# Nanobody mutations against a TfoX N-terminal domain protein

The target is a TfoX N-terminal domain-containing protein from Actinomycetes, possibly a single domain of it. Its site spans strands and neighbouring loops, with a methionine-rich surface that also carries aromatic, small polar and basic residues.

Target sequence: MAYDEDLAGRVRESLGGVPDVTEKRMFGGLAFLVGGAMAVAVSGSGGLMVRCAPAVADQLVERDGVARMVMQGRELAGWVLVDPAVLHDEPGMDEYVAAGLAAARAA

Starting nanobody (VHH) sequence: EVQLVESGGGLVQPGRSLTLSCAASGFSISGAEVGWYRQAPGKQRELVAAIWFAGANYADSVKGRFTISRDNAKNSIYLQMNSLRPEDTALYYCAALRVNRFKEYWGQGTQVTVSS

Predicted starting complex, target first:
């Protein structure tokens, strides 16, 4: 029960230079908080959770490998889940991390 | 006031079963991720089982023996522990995470002791 360390390392690199980033482990995943708000998380079951404004989420889920977050049969507004397979292309990772950062700062 | 209160711990013999319960108050668990951790003496707290978004996850040491469940109508979280072993002896904590603000809630723990 562990998160993908390589994916976590890539997220950490993408957040390089951003002030007030903290990392917290919970439920087998690793959350990256900016100013105390969760921006992105590496899921314990795989994938990258990304906070985003609802209009941004509507656009992002049109992409291959991006889906809305569902919790207990309900969509969790303001979040998408990104398949790690689509994060190899630059600037893919940086784009998703930037979306999460912007949403966390607006929260 | 938000609280998580565990119950159901105790002393049991190896091979027996025990059900832990965790009653939540002050918030609805239907909007939260939930899980159970344990801490044995001299060890760090470890994740035992969690319901993380769409699925249940278990530590390798408890797979096939433990089952996490939730009852949103009773605002409660459960851990069914079967085929208990002495190495399952630990203080068991219920935990919940409200994801939007990353707000963690922890219970005070319930002791499970497995010995002859």

Residues are numbered sequentially along each chain, not by an antibody scheme. All structures and binding outcomes here come from computation, and none has been measured. Each mutant is made from and compared with the reference, the best design so far. The first reference is the starting nanobody, which has no reliably modelled position on the target.

## p.Phe53Arg/p.Phe102Trp

How does this mutant, altered in CDR2 and CDR3, bind compared with the reference?

It is predicted to bind more weakly, and is set aside. The binder trades an aromatic ring for a positive charge in CDR2 and enlarges a ring in CDR3. Neither design can be placed on the target with confidence, so contacts cannot explain the result.

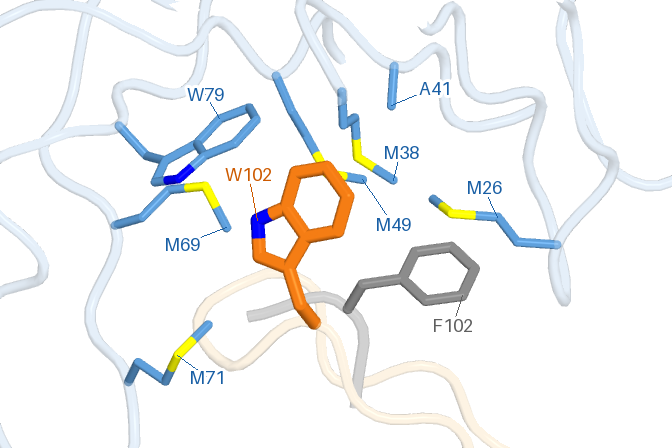
The p.Phe102Trp site near target Met26, Met38 and Trp79, with the old binder laid onto the new pose, the old side chain gray, the new one orange and target residues blue. In every panel, a dashed line is a polar contact in that particular model; the description keeps to bonds found in a majority of the models.

## p.Leu97Lys/p.Phe102Ile

Is this pair of CDR3 mutations an improvement over the reference?

No, it is a predicted step backward, and the reference stays. Lysine puts a charge in place of a hydrophobic side chain, while isoleucine removes an aromatic ring. Either could cost nonpolar packing, but the binder's placement is too uncertain to tell.

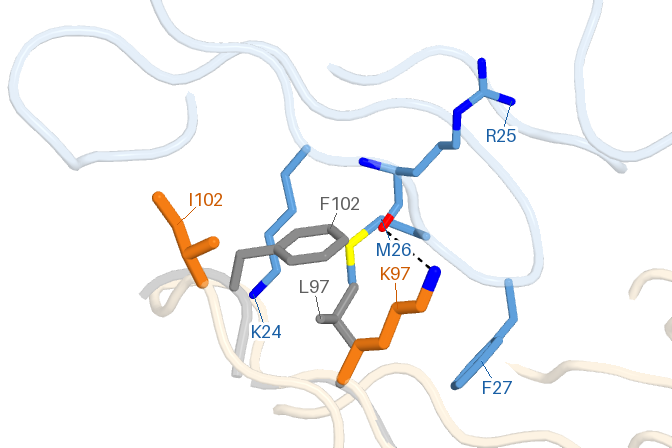
The p.Leu97Lys/p.Phe102Ile sites near target Lys24, Arg25, Met26 and Phe27, with the old binder overlaid on the new pose.

## p.Ala32Asn/p.Phe102Gln

Do these CDR1 and CDR3 mutations weaken or strengthen association with the target?

They weaken it in the model, and are dropped. Both replace nonpolar side chains with polar amides. Without a dependable pose, neither can be tied to a lost interaction.

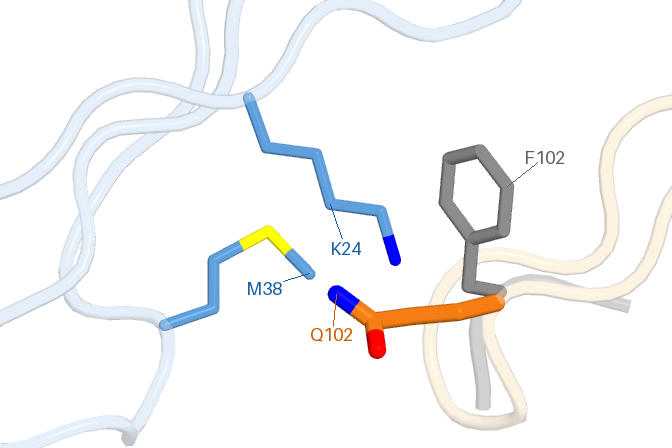
The p.Phe102Gln site near target Lys24 and Met38, with the old binder overlaid on the new pose.

## p.Phe53Leu/p.Val99Ala

Which better describes this mutant: a stronger binder than the reference, or a weaker one?

A weaker one, by prediction, so the reference holds. These CDR2 and CDR3 side chains stay nonpolar but shrink. Lost hydrophobic bulk is a possible cause, though there is no trustworthy pose to confirm it.

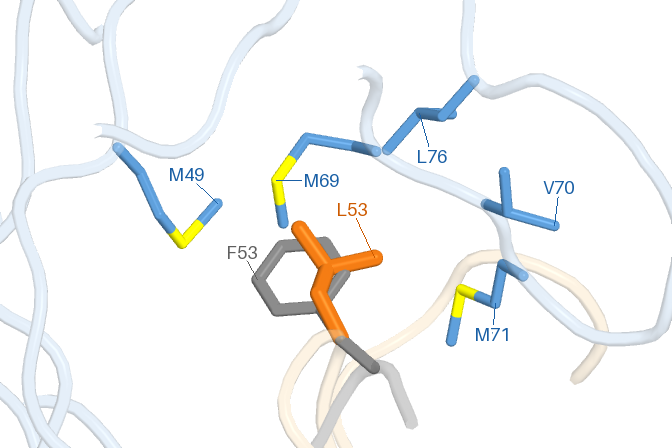
The p.Phe53Leu site with target Met49, Met69, Val70, Met71 and Leu76.

## p.Ala32Thr/p.Ala50Val

In which direction, if any, does binding move with these mutations?

Downward: predicted binding deteriorates, and neither is kept. Small alanines in CDR1 and CDR2 become beta-branched residues, which need more room near the backbone. The pose remains unsettled, so crowding is only a guess.

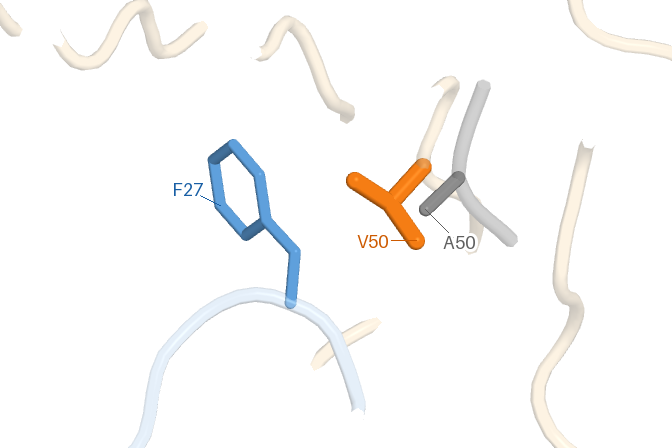
The p.Ala50Val site with target Phe27.

## p.Phe53Ile

How does this CDR2 mutant bind compared with the reference?

It is expected to bind more weakly, and is discarded. Neither pose is reliable, but the mutation stands alone, which suggests that hydrophobicity is not enough at binder position 53. The size or flat shape of phenylalanine may matter.

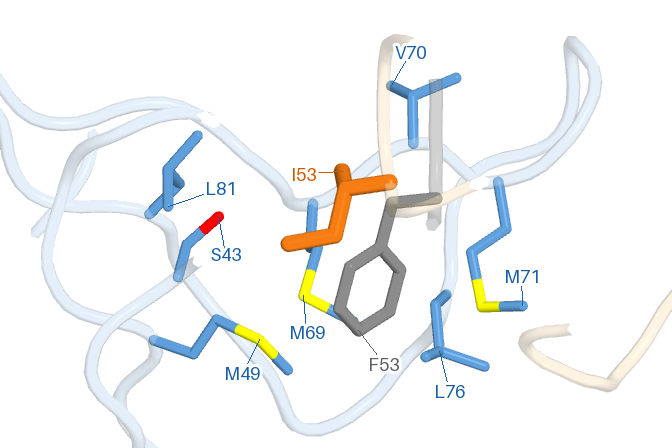
The p.Phe53Ile site with target Met49, Met69, Met71 and Leu76 among its neighbours.

## p.Trp52Asp

Is this CDR2 mutant an improvement over the reference?

Yes, a large predicted improvement, and it becomes the reference. The binder now takes a well-defined position, with its Asp52 hydrogen bonding to target Ser43 and Ser45. A reasonable inference is that bulky tryptophan fits poorly beside these serines, whereas a smaller polar side chain can settle there and pair with their hydroxyls.

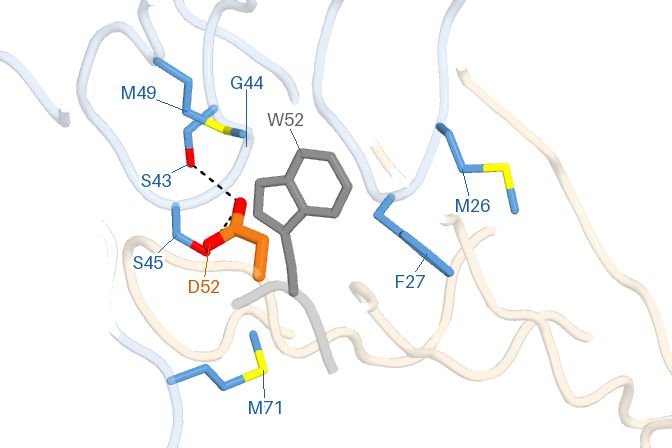
The p.Trp52Asp site with target residues including Phe27, Ser43, Gly44 and Ser45.

## p.Ala32Met/p.Ala56Thr

Do these CDR1 and CDR2 mutations weaken or strengthen the association?

They strengthen it in the model, and both are carried forward. Their own contacts do not explain why: before and after, binder residue 32 only grazes target Met71, and binder residue 56 only grazes target Ser45.

Elsewhere, binder Asp52 gains a hydrogen bond to the backbone of target Ser45, binder Asn100 forms a backbone-to-backbone hydrogen bond with target Met38, and binder Arg101 settles against target Ala37. Binder Arg70 loses contact with target Met71 and Gln72. The nanobody may be seated a little differently, but neither mutation can take the credit alone.

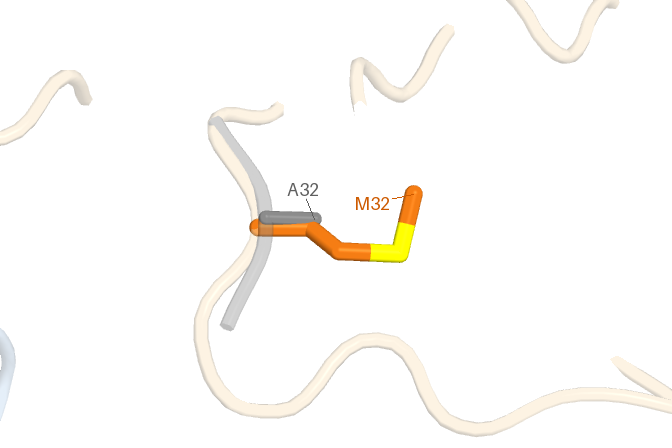
The p.Ala32Met site, with no target residue close enough to be drawn.

## p.Val99Leu/p.Asn100Glu

Is this CDR3 mutant a stronger binder than the reference, or a weaker one?

A stronger binder, as computed, and it becomes the reference. Binder Leu99 lies against target Met38 and Trp79, as valine does, and its longer side chain may fill that hydrophobic patch better.

Binder Glu100 lacks the asparagine's hydrogen bond to target Trp79, but keeps the backbone hydrogen bonds with target Met38 and Arg51 and still rests against that arginine, whose positive charge may suit it. Binder Arg101 also gains contact with target Gly36. The effects of the two mutations cannot be separated.

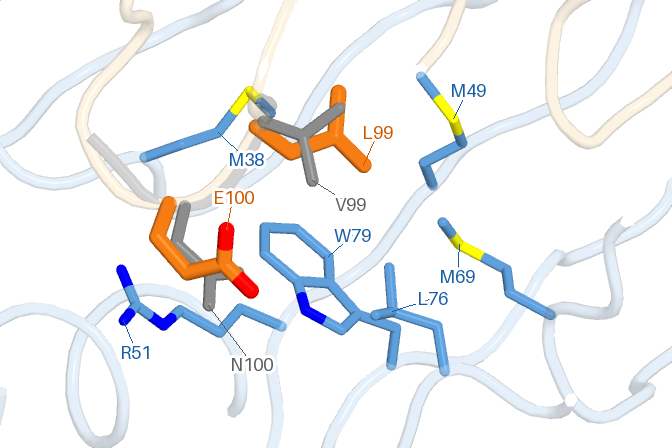
The p.Val99Leu/p.Asn100Glu sites with target residues including Met38, Arg51 and Trp79.

## p.Tyr58Trp

Which way, if any, does this CDR2 mutation move binding?

There is no clear predicted change, so tyrosine stays. Binder Tyr58 only brushes target Met1, and tryptophan makes no lasting target contact. Binder Arg101 loses its contact with target Gly36 at no evident cost. Position 58 seems too peripheral for a larger ring to help.

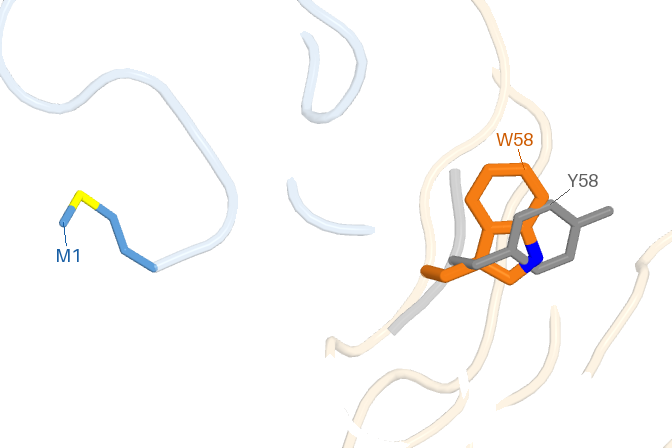
The p.Tyr58Trp site with target Met1.

## p.Ile51Asp/p.Glu100Asp

How does this CDR2 and CDR3 mutant bind compared with the reference?

It is predicted to bind far more weakly, and is rejected. Binder residue 51 loses its faint contact with target Met71, and neighbouring Asp52 loses its hydrogen bonds to target Ser43 and Ser45. A charge in place of isoleucine may unsettle CDR2.

The shorter Asp100 forms a salt bridge with target Arg51, but gives up the packing against it and the backbone pairing with target Met38. Either mutation, or both, could be responsible.

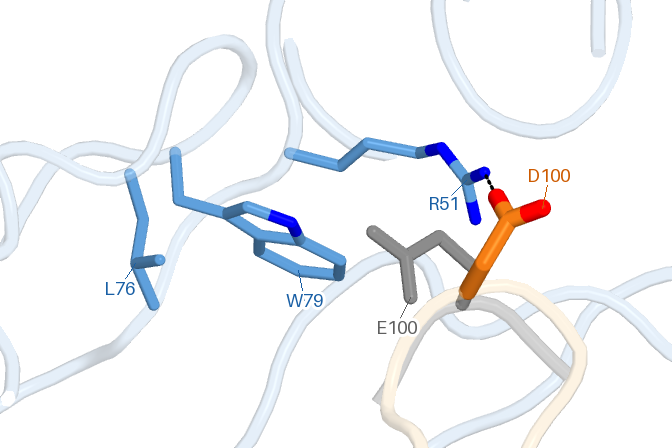
The p.Glu100Asp site with target Arg51, Leu76 and Trp79.

## p.Glu33Ile/p.Thr56Gln

Do these CDR1 and CDR2 mutations improve on the reference?

No, the model ranks them a step backward, and they are dropped. Binder Ile33 keeps glutamate's contact with target Phe27 and also reaches Met49. Binder Gln56 makes a backbone hydrogen bond with target Ser45, which threonine hardly touches. Binder Ser30 and Asn57 gain contacts with target Arg74 and Gly44, respectively.

Against that, binder Asp52 loses its bond to the target Ser45 backbone, and binder Arg101 and Glu104 part from target Gly36 and Met26, respectively. The new contacts apparently fail to make up for what is disturbed.

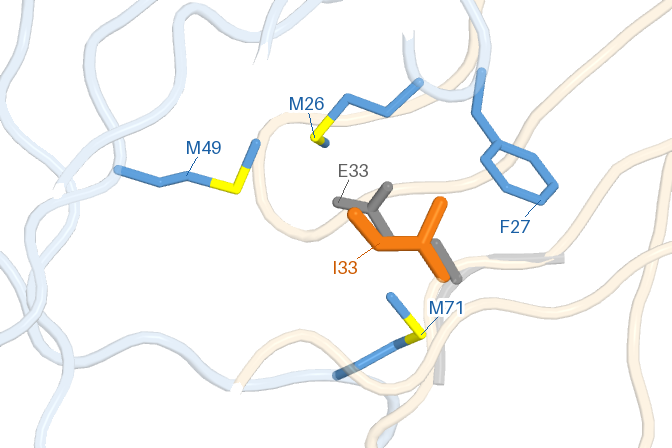
The p.Glu33Ile site with target Met26, Phe27, Met49 and Met71.

## p.Ala54Gly/p.Arg98Asp

Do these CDR2 and CDR3 mutations weaken or strengthen the association?

They greatly weaken the modelled association, and the reference stands. Binder Ala54 sits against target Ser45 and Leu81, whereas glycine merely skims Ser45. Binder residue 98 has no persistent target contact in either form, but its charge is reversed.

Nearby, binder Glu100 exchanges its packing against target Arg51 for a salt bridge and loses its backbone pairing with target Met38. Binder Arg101 loses its hydrogen bond to the target Gly35 backbone. CDR3 may be displaced, although this pair alone cannot assign the cause.

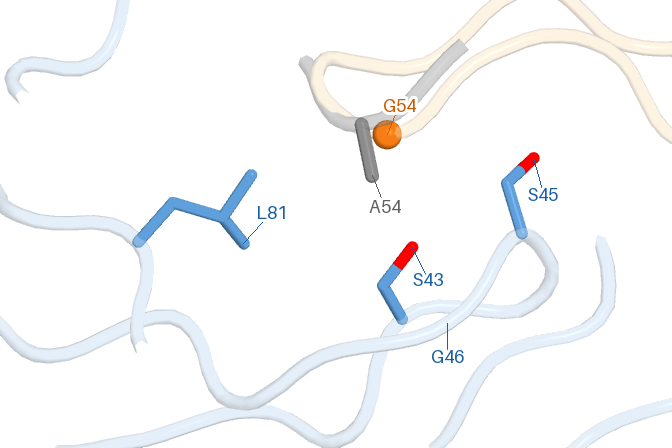
The p.Ala54Gly site with target Ser43, Ser45, Gly46 and Leu81.

## p.Glu33Ile/p.Asn57Ser

Which describes this CDR1 and CDR2 mutant: a stronger binder or a weaker one?

A far weaker one, by prediction, and it is not kept. Binder residue 33 still meets target Phe27. Binder Ser57 keeps asparagine's contact with target Met1 but lacks its hydrogen bond to Ser45, perhaps because serine is too short.

Binder Asp52 also loses its bond to the target Ser45 backbone, and binder Arg101 lets go of target Gly35 and Gly36. A thinner hydrogen-bond network may explain the drop, though neither mutation is tested alone.

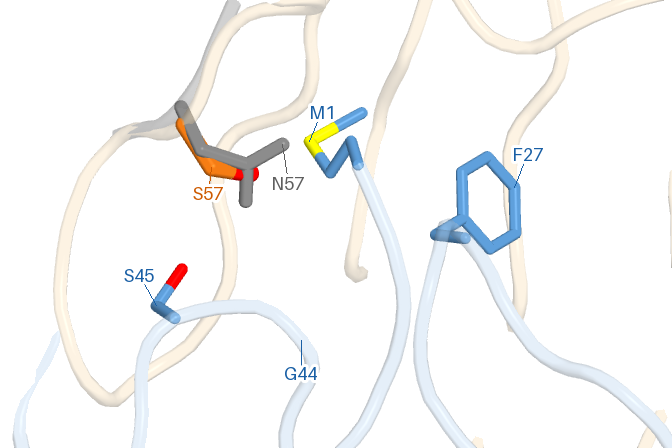
The p.Asn57Ser site with target Met1, Phe27, Gly44 and Ser45.

## p.Glu33Pro/p.Arg101Gly

In which direction, if any, do these CDR1 and CDR3 mutations shift binding?

Steeply downward in the prediction, so both are left behind. Binder Arg101 hydrogen bonds to the target Gly35 backbone and lies along Gly36 and Ala37, and glycine keeps none of this. Binder Glu100 again gains a salt bridge with target Arg51 while losing its pairing with Met38.

Binder Pro33 still contacts target Phe27, but binder Asp52 loses its bond to the target Ser45 backbone, and binder Phe53 leaves target Val70. Rigid proline and flexible glycine could each reshape a loop.

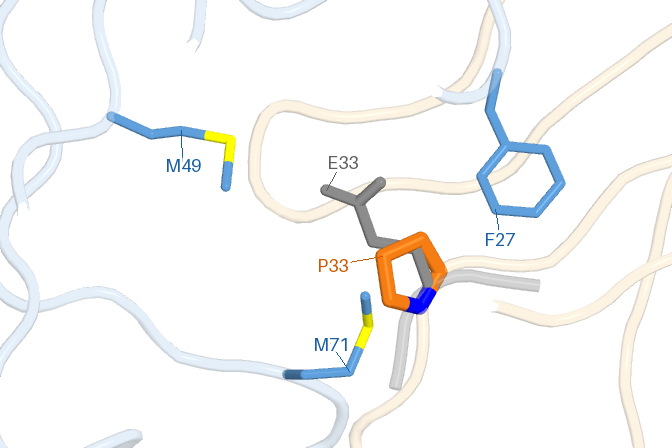
The p.Glu33Pro site with target Phe27, Met49 and Met71.

## p.Ala54Gly

How does a mutant with only this CDR2 mutation bind compared with the reference?

It is predicted to bind about as well, and alanine stays. Without the methyl group, packing against target Ser45 and Leu81 fades to a light touch, apparently at little cost. The large drop with p.Ala54Gly/p.Arg98Asp therefore points to p.Arg98Asp, alone or in combination, even though that position makes no steady contact.

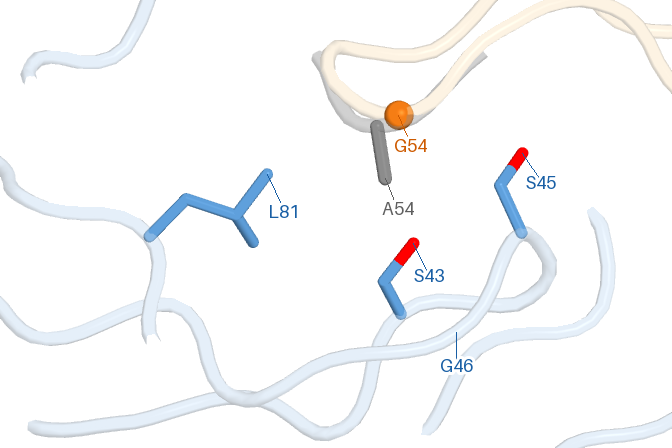
The p.Ala54Gly site beside target Ser43, Ser45, Gly46 and Leu81.

## p.Asp52His

Is this CDR2 mutant an improvement over the reference?

No, its computed binding is on par, and aspartate stays. Binder Asp52 hydrogen bonds to target Ser43 and to both the side chain and backbone of Ser45. Histidine keeps the Ser45 side-chain bond, rests against target Gly44 and Ser45, and bonds to the target Phe27 backbone. Negative charge thus seems unnecessary here, provided the side chain fits and can hydrogen bond.

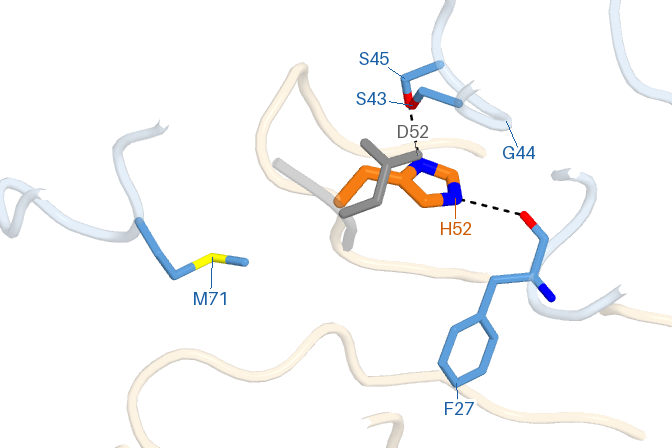
The p.Asp52His site with target Phe27, Ser43, Gly44, Ser45 and Met71.

## p.Ala32Met/p.Trp52Asp/p.Ala56Thr/p.Val99Leu/p.Asn100Glu

The best design overall carries these five mutations. It has a confidently modelled interface and is predicted to bind far better than the starting nanobody.

Final sequence: EVQLVESGGGLVQPGRSLTLSCAASGFSISGMEVGWYRQAPGKQRELVAAIDFAGTNYADSVKGRFTISRDNAKNSIYLQMNSLRPEDTALYYCAALRLERFKEYWGQGTQVTVSS

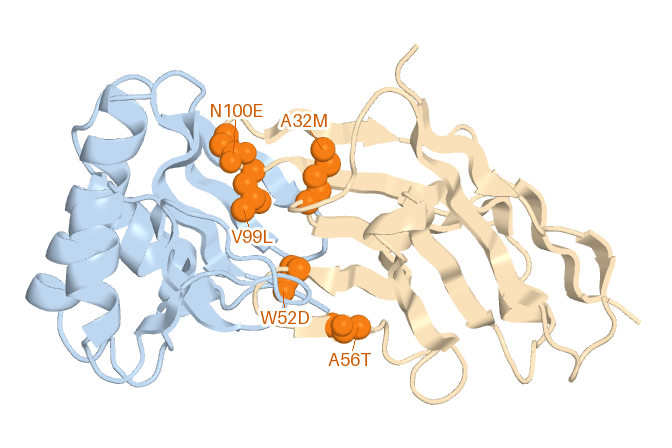
The whole final complex, with the target pale blue, the binder pale orange and side chains that differ from the start as orange spheres.

## What this target wants from a binder

The predictions favor broad hydrophobic packing. Target Phe27 is surrounded by binder Glu33, Tyr37, Leu47, Ala50, Ala95 and Leu97, with framework Tyr37 also bonding to its backbone. Target Met26 meets binder Leu97, Phe102, Glu104 and Trp106. Binder Phe102 extends to target Lys24, Ala31 and Leu33, while binder Leu99 covers target Met38 and Trp79. Binder Phe53 faces target Met49, Met69, Val70, Met71 and Leu76, and is preferred to isoleucine in the starting background.

They also favor well-placed hydrogen bonds. Beside target Ser43 and Ser45, the binder does well with aspartate or histidine at 52 and asparagine at 57. In CDR3, the favored arrangement pairs the Glu100 backbone with target Met38 and lets binder Arg101 reach the target Gly35 backbone. Binder positions 54 and 58 tolerate the single mutations tried.

The predictions argue against tryptophan at binder position 52. Less certainly, since the mutations come in pairs, they disfavor aspartate at 51 or 98 and replacement of binder Glu33, Asn57, Arg101 or Phe102. They also caution against trading the backbone pairing with target Met38 for a salt bridge to target Arg51: every mutant showing that exchange is predicted to bind far more weakly.